# Side-chain replacements in a nanobody directed at a bacterial DUF2960 protein

The largely helical site on this bacterial DUF2960 domain-containing protein posed a mixed chemical problem. Methionine, leucine and tyrosine side chains lay among polar and acidic groups, so a binder had to cover nonpolar surface without burying unpaired charges. All structures were computer models, and the effects on binding were predicted from them rather than measured.

Target sequence: MAFKITYTYGKKTKEIGYANDKFNSIYDAIAAAEGINLASFHAMEEQLAQVCRRDKKSVKDYRENYFKELGFSNIVIERDAKE

Starting nanobody (VHH): EVQLVESGGGVVQPGGSLRLSCAASGFTRPIPFAYWYRQAAGIERELIAAIFANGKANYVDSVKGRFTISRDNSENTMYLQMNSLRAEDTGLYYCATDDFIDGRFAPLYWGQGTLVTVSS

Modelled complex:
């Protein structure tokens, strides 16, 4: 099954295809589409996962806020019915 | 430019308490995430506490229940209240934060650290 992601970045709304066997998350996919390096984000996310191991919602909130601060908004994923 | 200045370290007996402060300046917006790290001699820095913009805090198991991270957004200051201190808590304590400048992820900003010595 294929998915598509709609998101806003730089005041423009974009749509990209997404296959979960290509990226580990929708966030990796939209960052790749905009040429944004996530190495430091992933390193910090690993540390936070250890600190928040009984609070996975906090790691999710960190990720969501991180991408908001990068300039992403209105991120929606849906199944691509054309497949 | 972003600057972080830690203070409040000192020498304390086991079972004692200290309150560390982290004053931040040079940010163009409220800090979304703030952290305390500690470093014992010969060991890499370890993340021990994190606080998010909404005030939610998380801790490693070794300090949970003894340490409390908090923040004052009006003063752009973060705190670490350390209670029931143990010899193993001895080390340099660093505050750190993320910032984003012109759509770039900046590396963590660090202070010089404040020394906590728990002497038995």
């Amino acid at each position: 099954m294929a998915f598509k992601i709609t998101y806003t970045y730089g005041k423009k709304t974009k749509e990209i295809g997404y296959a979960n066997d290509k990226f580990n998350s929708i966030y990796d996919a939209i960052a790749a589409a905009e040429g944004i390096n996530l190495a430091s984000f992933h390193a910090m996310e690993e540390q936070l996962a250890q600190v928040c191991r009984r609070d996975k919602k906090s790691v999710k909130d960190y990720r969501e806020n991180y991408f908001k601060e990068l300039g992403f908004s209105n991120i929606v994923i849906e199944r691509d019915a054309k497949e | 430019e972003v600057q972080l200045v830690e203070s409040g370290g000192g020498v304390v007996q086991p079972g004692g308490s200290l309150r560390l402060s982290c004053a931040a300046s040079g940010f163009t917006r409220p800090i979304p995430f703030a952290y305390w790290y500690r470093q014992a001699a010969g060991i890499e820095r370890e993340l021990i506490a994190a606080i998010f913009a909404n005030g939610k805090a998380n801790y490693v198991d070794s300090v949970k229940g003894r340490f409390t991270i908090s923040r004052d957004n009006s003063e752009n200051t973060m705190y670490l209240q350390m209670n029931s201190l143990r010899a193993e808590d001895t080390g340099l304590y660093y505050c750190a934060t993320d910032d984003f400048i012109d759509g770039r992820f900046a590396p963590l900003y660090w202070g010089q650290g404040t020394l906590v010595t728990v002497s038995s």

Residues were numbered sequentially along each chain. Each mutant was built from and compared with the reference, the best design up to that point.

## 1. N58R

N58R replaced a CDR2 asparagine that touched target Cys52 and hydrogen-bonded to target Asp55 and Ser58. The mutant was predicted to bind worse. No reliable complex emerged, but a long, charged side chain may have fitted poorly here.

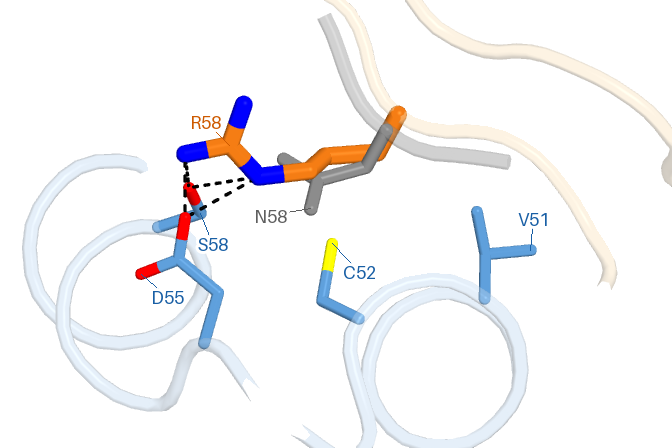
N58R (old side chain gray, new orange) with target Val51, Cys52, Asp55 and Ser58 (blue). Here and below, any dashes link polar atoms that lie close in one sampled model; the text goes by what most predictions agree on, which may be fewer bonds.

## 2. R29N, N58K, F100M and F105T

N58K was combined with R29N at a CDR1 salt bridge to target Glu69, and with F100M and F105T at CDR3 rings covering target Tyr66, Glu69 and Ser40. The set was expected to lower affinity. Its placement was uncertain, and no single replacement could be blamed.

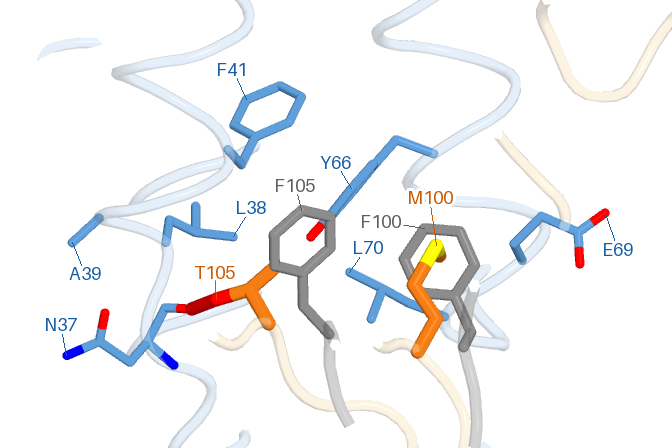
F105T and F100M with target Asn37, Phe41, Tyr66, Glu69 and Leu70.

## 3. L108E

L108E changed a CDR3 leucine resting against target Met44. Predicted recognition was poorer than in the reference. Although the model gave no dependable geometry, a carboxylate was probably a poor partner for methionine.

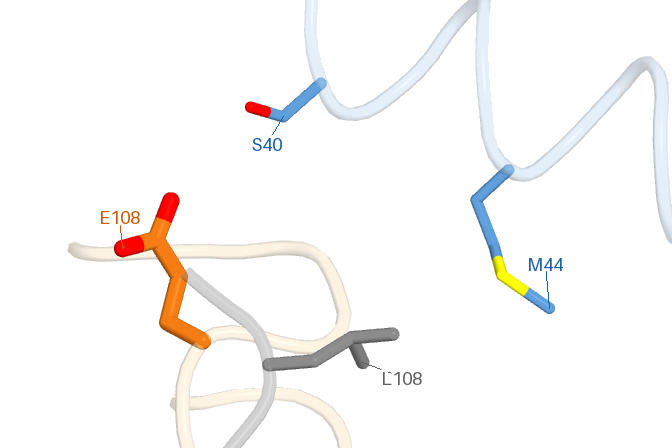
L108E with target Ser40 and Met44.

## 4. F33W

F33W enlarged a CDR1 ring lying against target Tyr62 and Asn65. The mutant was predicted to bind better and became the reference. Binder Trp33 kept only the contact with target Tyr62, so the contacts did not readily explain the gain, though the broader indole may have buried more surface.

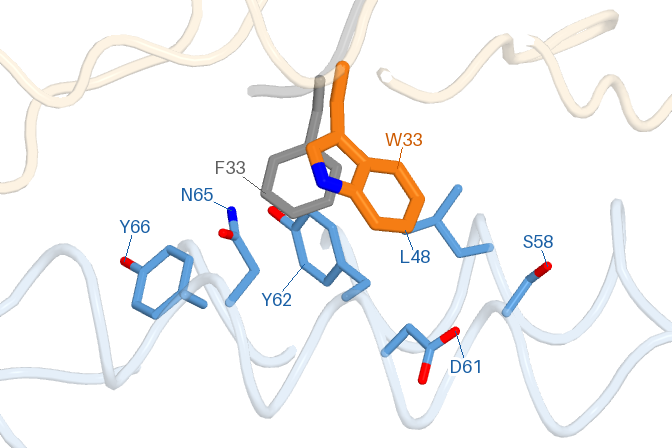
F33W with target Leu48, Tyr62, Asn65 and Tyr66.

## 5. K56E

K56E reversed the charge of a CDR2 lysine paired with target Asp55. It was expected to lower affinity sharply. No trustworthy pose resulted, but exchanging a salt bridge for repulsion between acids was a likely cause.

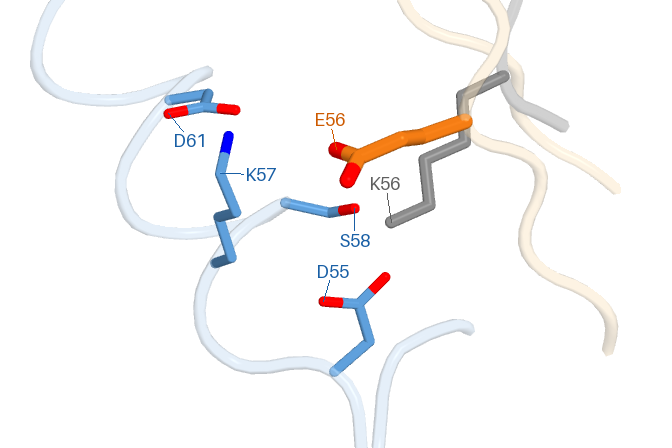
K56E with target Asp55, Lys57, Ser58 and Asp61.

## 6. K56R

K56R placed a different cation opposite target Asp55. Predicted recognition roughly equalled that of the reference, which was retained. The arginine paired with target Asp55 and Asp61 and hydrogen-bonded to Ser58, but its approach to the like-charged target Lys57 may have offset these additions.

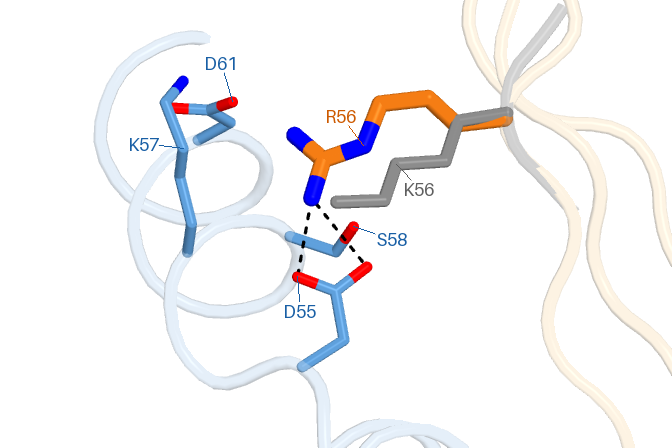
K56R with target Asp55, Lys57, Ser58 and Asp61.

## 7. P32R, K56R, D98Y and A106P

K56R returned with P32R in CDR1 and D98Y and A106P in CDR3. Binder Pro32 had grazed target Asn65, binder Asp98 had hydrogen-bonded to target Tyr62, and binder Ala106 had lacked a stable contact. The mutant was predicted to bind far better, and all four replacements were carried forward.

Arg32 formed a salt bridge with target Glu69, and Pro106 lay against target Tyr66 and Leu70. Tyr98 spread over target Ser40, Met44, Tyr62 and Tyr66, hydrogen-bonding to Tyr62 and the Ser40 backbone. Wider nonpolar coverage and the new ion pair probably helped, although their shares were not separable.

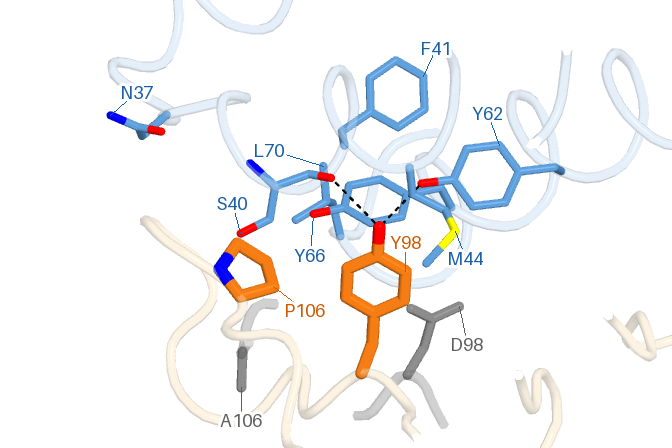
D98Y and A106P with target Ser40, Met44, Tyr62, Tyr66 and Leu70.

## 8. F52L

F52L removed a CDR2 ring that touched target Leu48, Cys52, Ser58 and Tyr62. It was expected to lower affinity. Leucine reached only Leu48 and Ser58 of these, suggesting that it filled the space less completely.

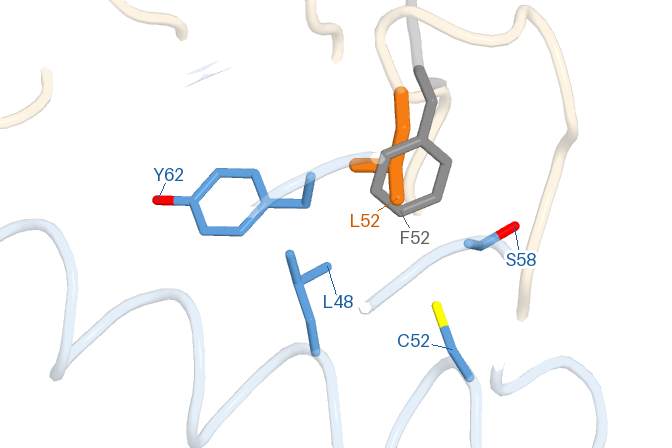
F52L with target Leu48, Cys52, Ser58 and Tyr62.

## 9. W33F, F52L, Y98D and F105V

F52L was joined by the reversions W33F and Y98D, at rings that both touched target Tyr66, and by F105V beside target Asn37. Predicted recognition was poorer than in the reference. Binder Asp98 kept only its hydrogen bond to target Tyr62, and binder Val105 met target Leu70. Shrinking four aromatic side chains at once plausibly loosened the packing.

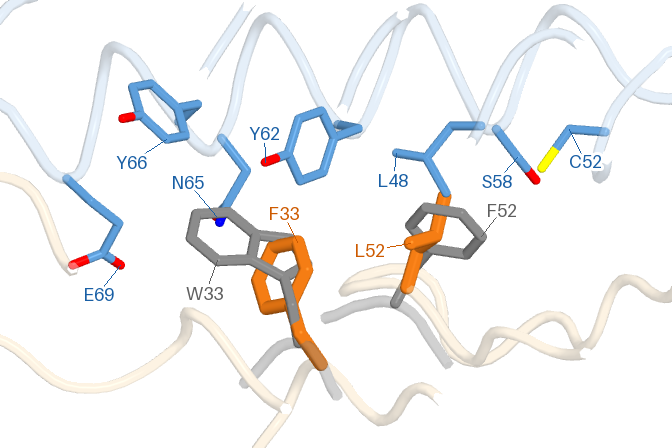
F52L and W33F with target Leu48, Ser58, Tyr62, Asn65 and Glu69.

## 10. R32Q

R32Q neutralized the CDR1 arginine paired with target Glu69. The mutant was predicted to bind about equally well, and arginine was kept. Glutamine settled against target Asn65, suggesting that a long, neutral polar side chain could compensate for the salt bridge.

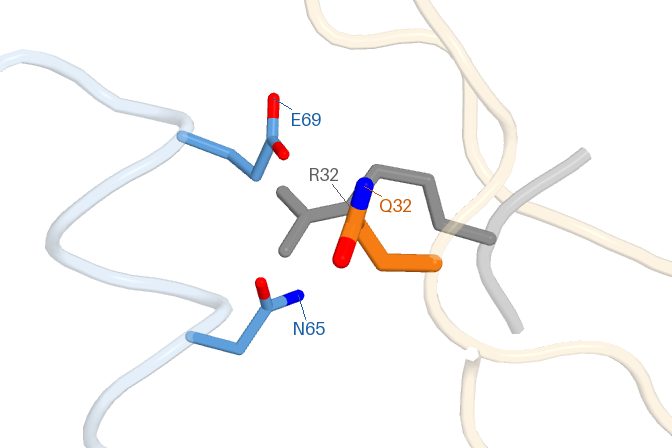
R32Q with target Asn65 and Glu69.

## 11. L108K

L108K put a cation in place of the leucine on target Met44. A large drop in affinity was expected. Lysine found no lasting partner, and binder Trp33, Phe52 and Tyr98 also lost interactions. Together with L108E, this implied a need for nonpolar contact with the methionine.

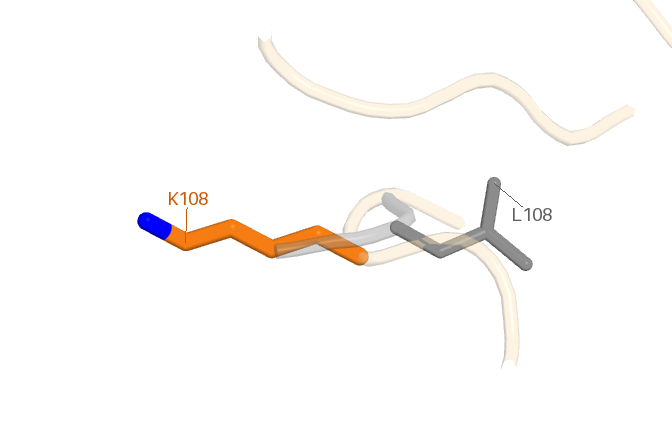
L108K, with the old binder overlaid on the new pose and no target residue near enough to draw.

## 12. W33Y, N58D, Y98P and P106A

W33Y, Y98P and P106A altered three residues around target Tyr66, while N58D altered the asparagine bonded to target Asp55 and Ser58. Predicted recognition was far poorer than in the reference, and no credible complex was obtained. Lost packing and an acid facing target Asp55 were both possible causes.

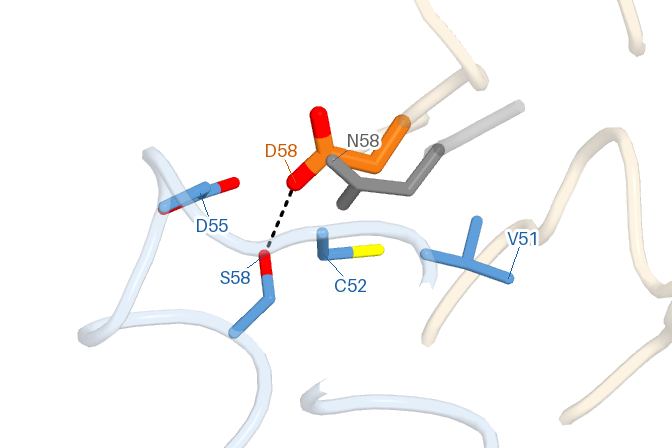
N58D with target Val51, Cys52, Asp55 and Ser58.

## 13. N58V

N58V made the same hydrogen-bonding position, which also touched target Cys52, nonpolar. The mutant was predicted to bind better and became the reference. Valine retained only the cysteine contact, while binder Trp33 and Ala53 gained interactions with target Glu69 and binder Arg29 lost its salt bridge there. A compact side chain that was easier to bury may have outweighed the lost hydrogen bonds.

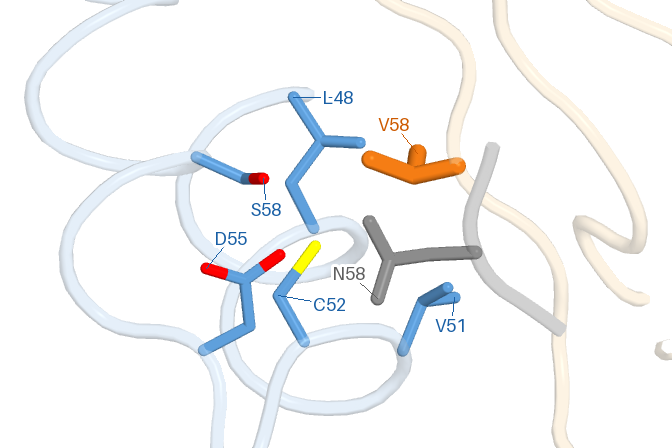
N58V with target Leu48, Val51, Cys52, Asp55 and Ser58.

## 14. Y98D

Y98D alone reverted the CDR3 tyrosine, which now hydrogen-bonded to target Tyr62 and leaned on target Tyr66. It was expected to lower affinity greatly. Aspartate only skimmed Tyr66 and lost the hydrogen bond, suggesting that the ring's reach and surface mattered.

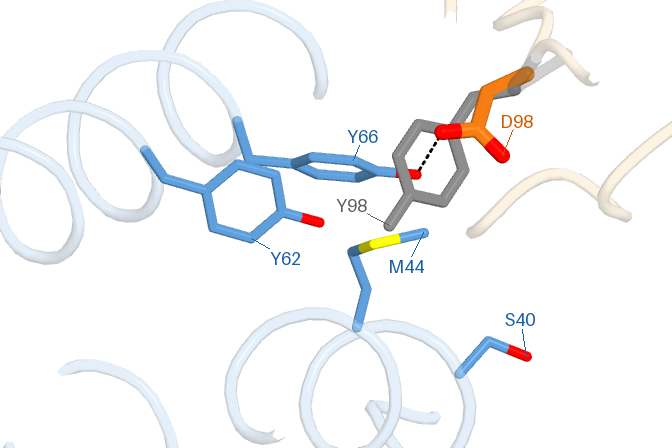
Y98D with target Ser40, Met44, Tyr62 and Tyr66.

## 15. A53Y

A53Y enlarged a CDR2 alanine touching target Glu69. Predicted recognition fell far below that of the reference. The tyrosine lay on target Asn65, and binder Trp33 lost its packing with target Tyr62 and its hydrogen bond to target Glu69. The added bulk probably disturbed the fit of CDR1.

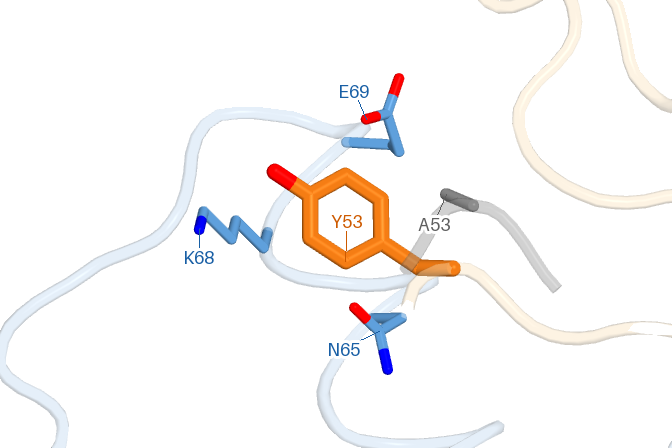
A53Y with target Asn65, Lys68 and Glu69.

## 16. F52L

F52L recurred in the Val58 reference, where the ring touched target Leu48 and Tyr62. The mutant was again predicted to bind worse. Leucine kept target Leu48 but exchanged Tyr62 for Ser58, consistent with a useful aromatic contact in both backgrounds.

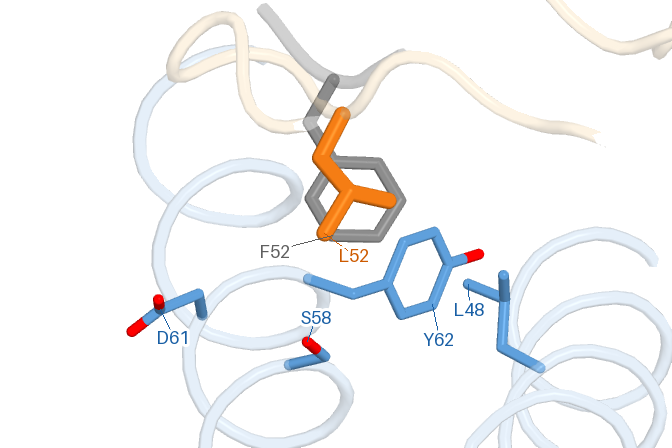
F52L with target Leu48, Ser58, Asp61 and Tyr62.

## 17. R32H

R32H replaced the arginine that lay along target Glu69 and paired with its charge. A steep loss of affinity was expected. Histidine scarcely reached the glutamate, and binder Trp33 and Asn54 lost hydrogen bonds. Because glutamine had been tolerated, albeit in an earlier reference, the shorter, stiffer shape seemed a likelier cause than charge alone.

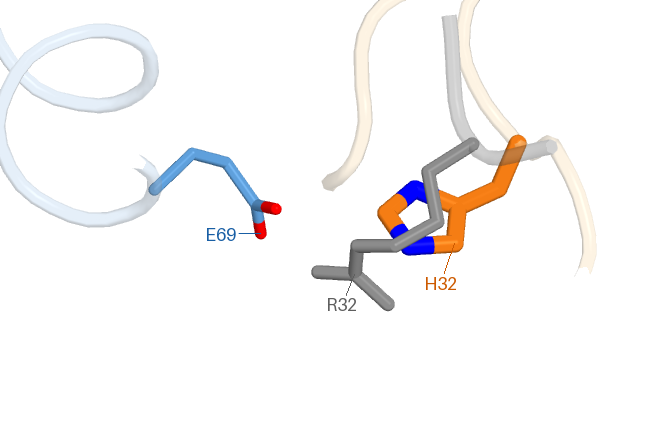
R32H with target Glu69.

## 18. W33H, N54S, R56N and P106S

W33H shrank the ring spanning target Tyr62 to Glu69, N54S and R56N shortened two CDR2 partners of target Asp61, and P106S replaced the proline on target Ser40 and Leu70. Predicted recognition was far poorer than in the reference. Binder His33 held only target Glu69, neither new CDR2 residue engaged target Asp61, and binder Ser106 made little contact. The loss was probably shared, though no replacement was isolated.

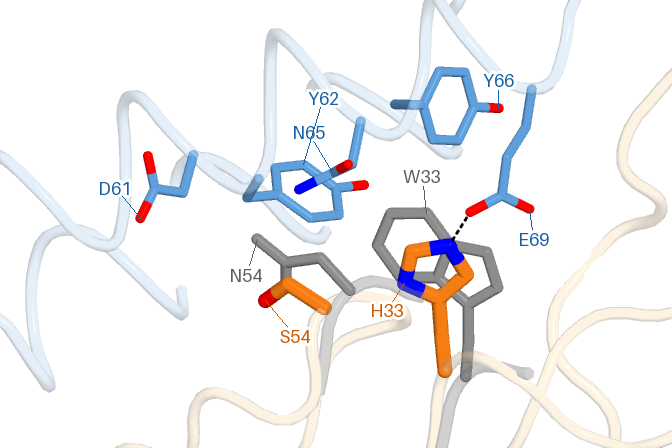
W33H and N54S with target Asp61, Tyr62, Asn65, Tyr66 and Glu69.

## The resulting design and the target's preferences

The best design was mutant 13, carrying P32R, F33W, K56R, N58V, D98Y and A106P. It was predicted to bind far better than the start, with moderate confidence in the modelled interface.

Final sequence: EVQLVESGGGVVQPGGSLRLSCAASGFTRPIRWAYWYRQAAGIERELIAAIFANGRAVYVDSVKGRFTISRDNSENTMYLQMNSLRAEDTGLYYCATYDFIDGRFPPLYWGQGTLVTVSS

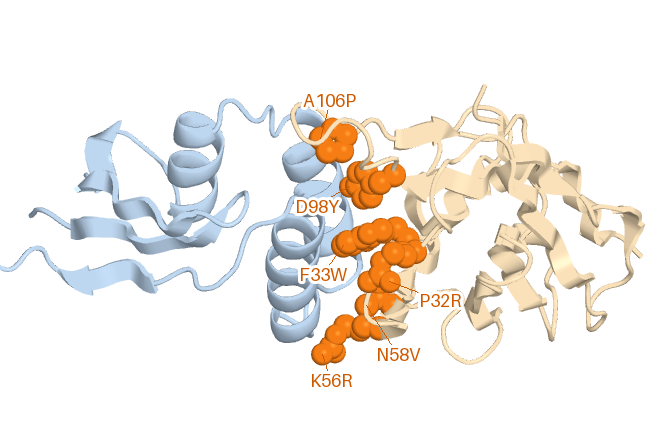
The final complex, with the target pale blue, the binder pale orange and side chains differing from the start as orange spheres.

The predictions favored an aromatic core of binder Trp33, Phe52 and Tyr98 over target Leu48, Tyr62 and Tyr66. They also favored nonpolar Leu108 against target Met44 and compact Val58 against target Cys52. Binder Phe100 and Pro106 covered target Leu70, and framework Tyr37 and Leu47 met target Gln47, but none of these was tested alone.

Around this core, the predictions favored lysine or arginine at binder position 56, facing the target's aspartates, and a long, flexible polar residue such as arginine or glutamine at position 32. On the binder, they disfavored either charge at 108, an acid at 56 or 98, arginine at 58, histidine at 32, leucine at 52 and a bulky ring at 53.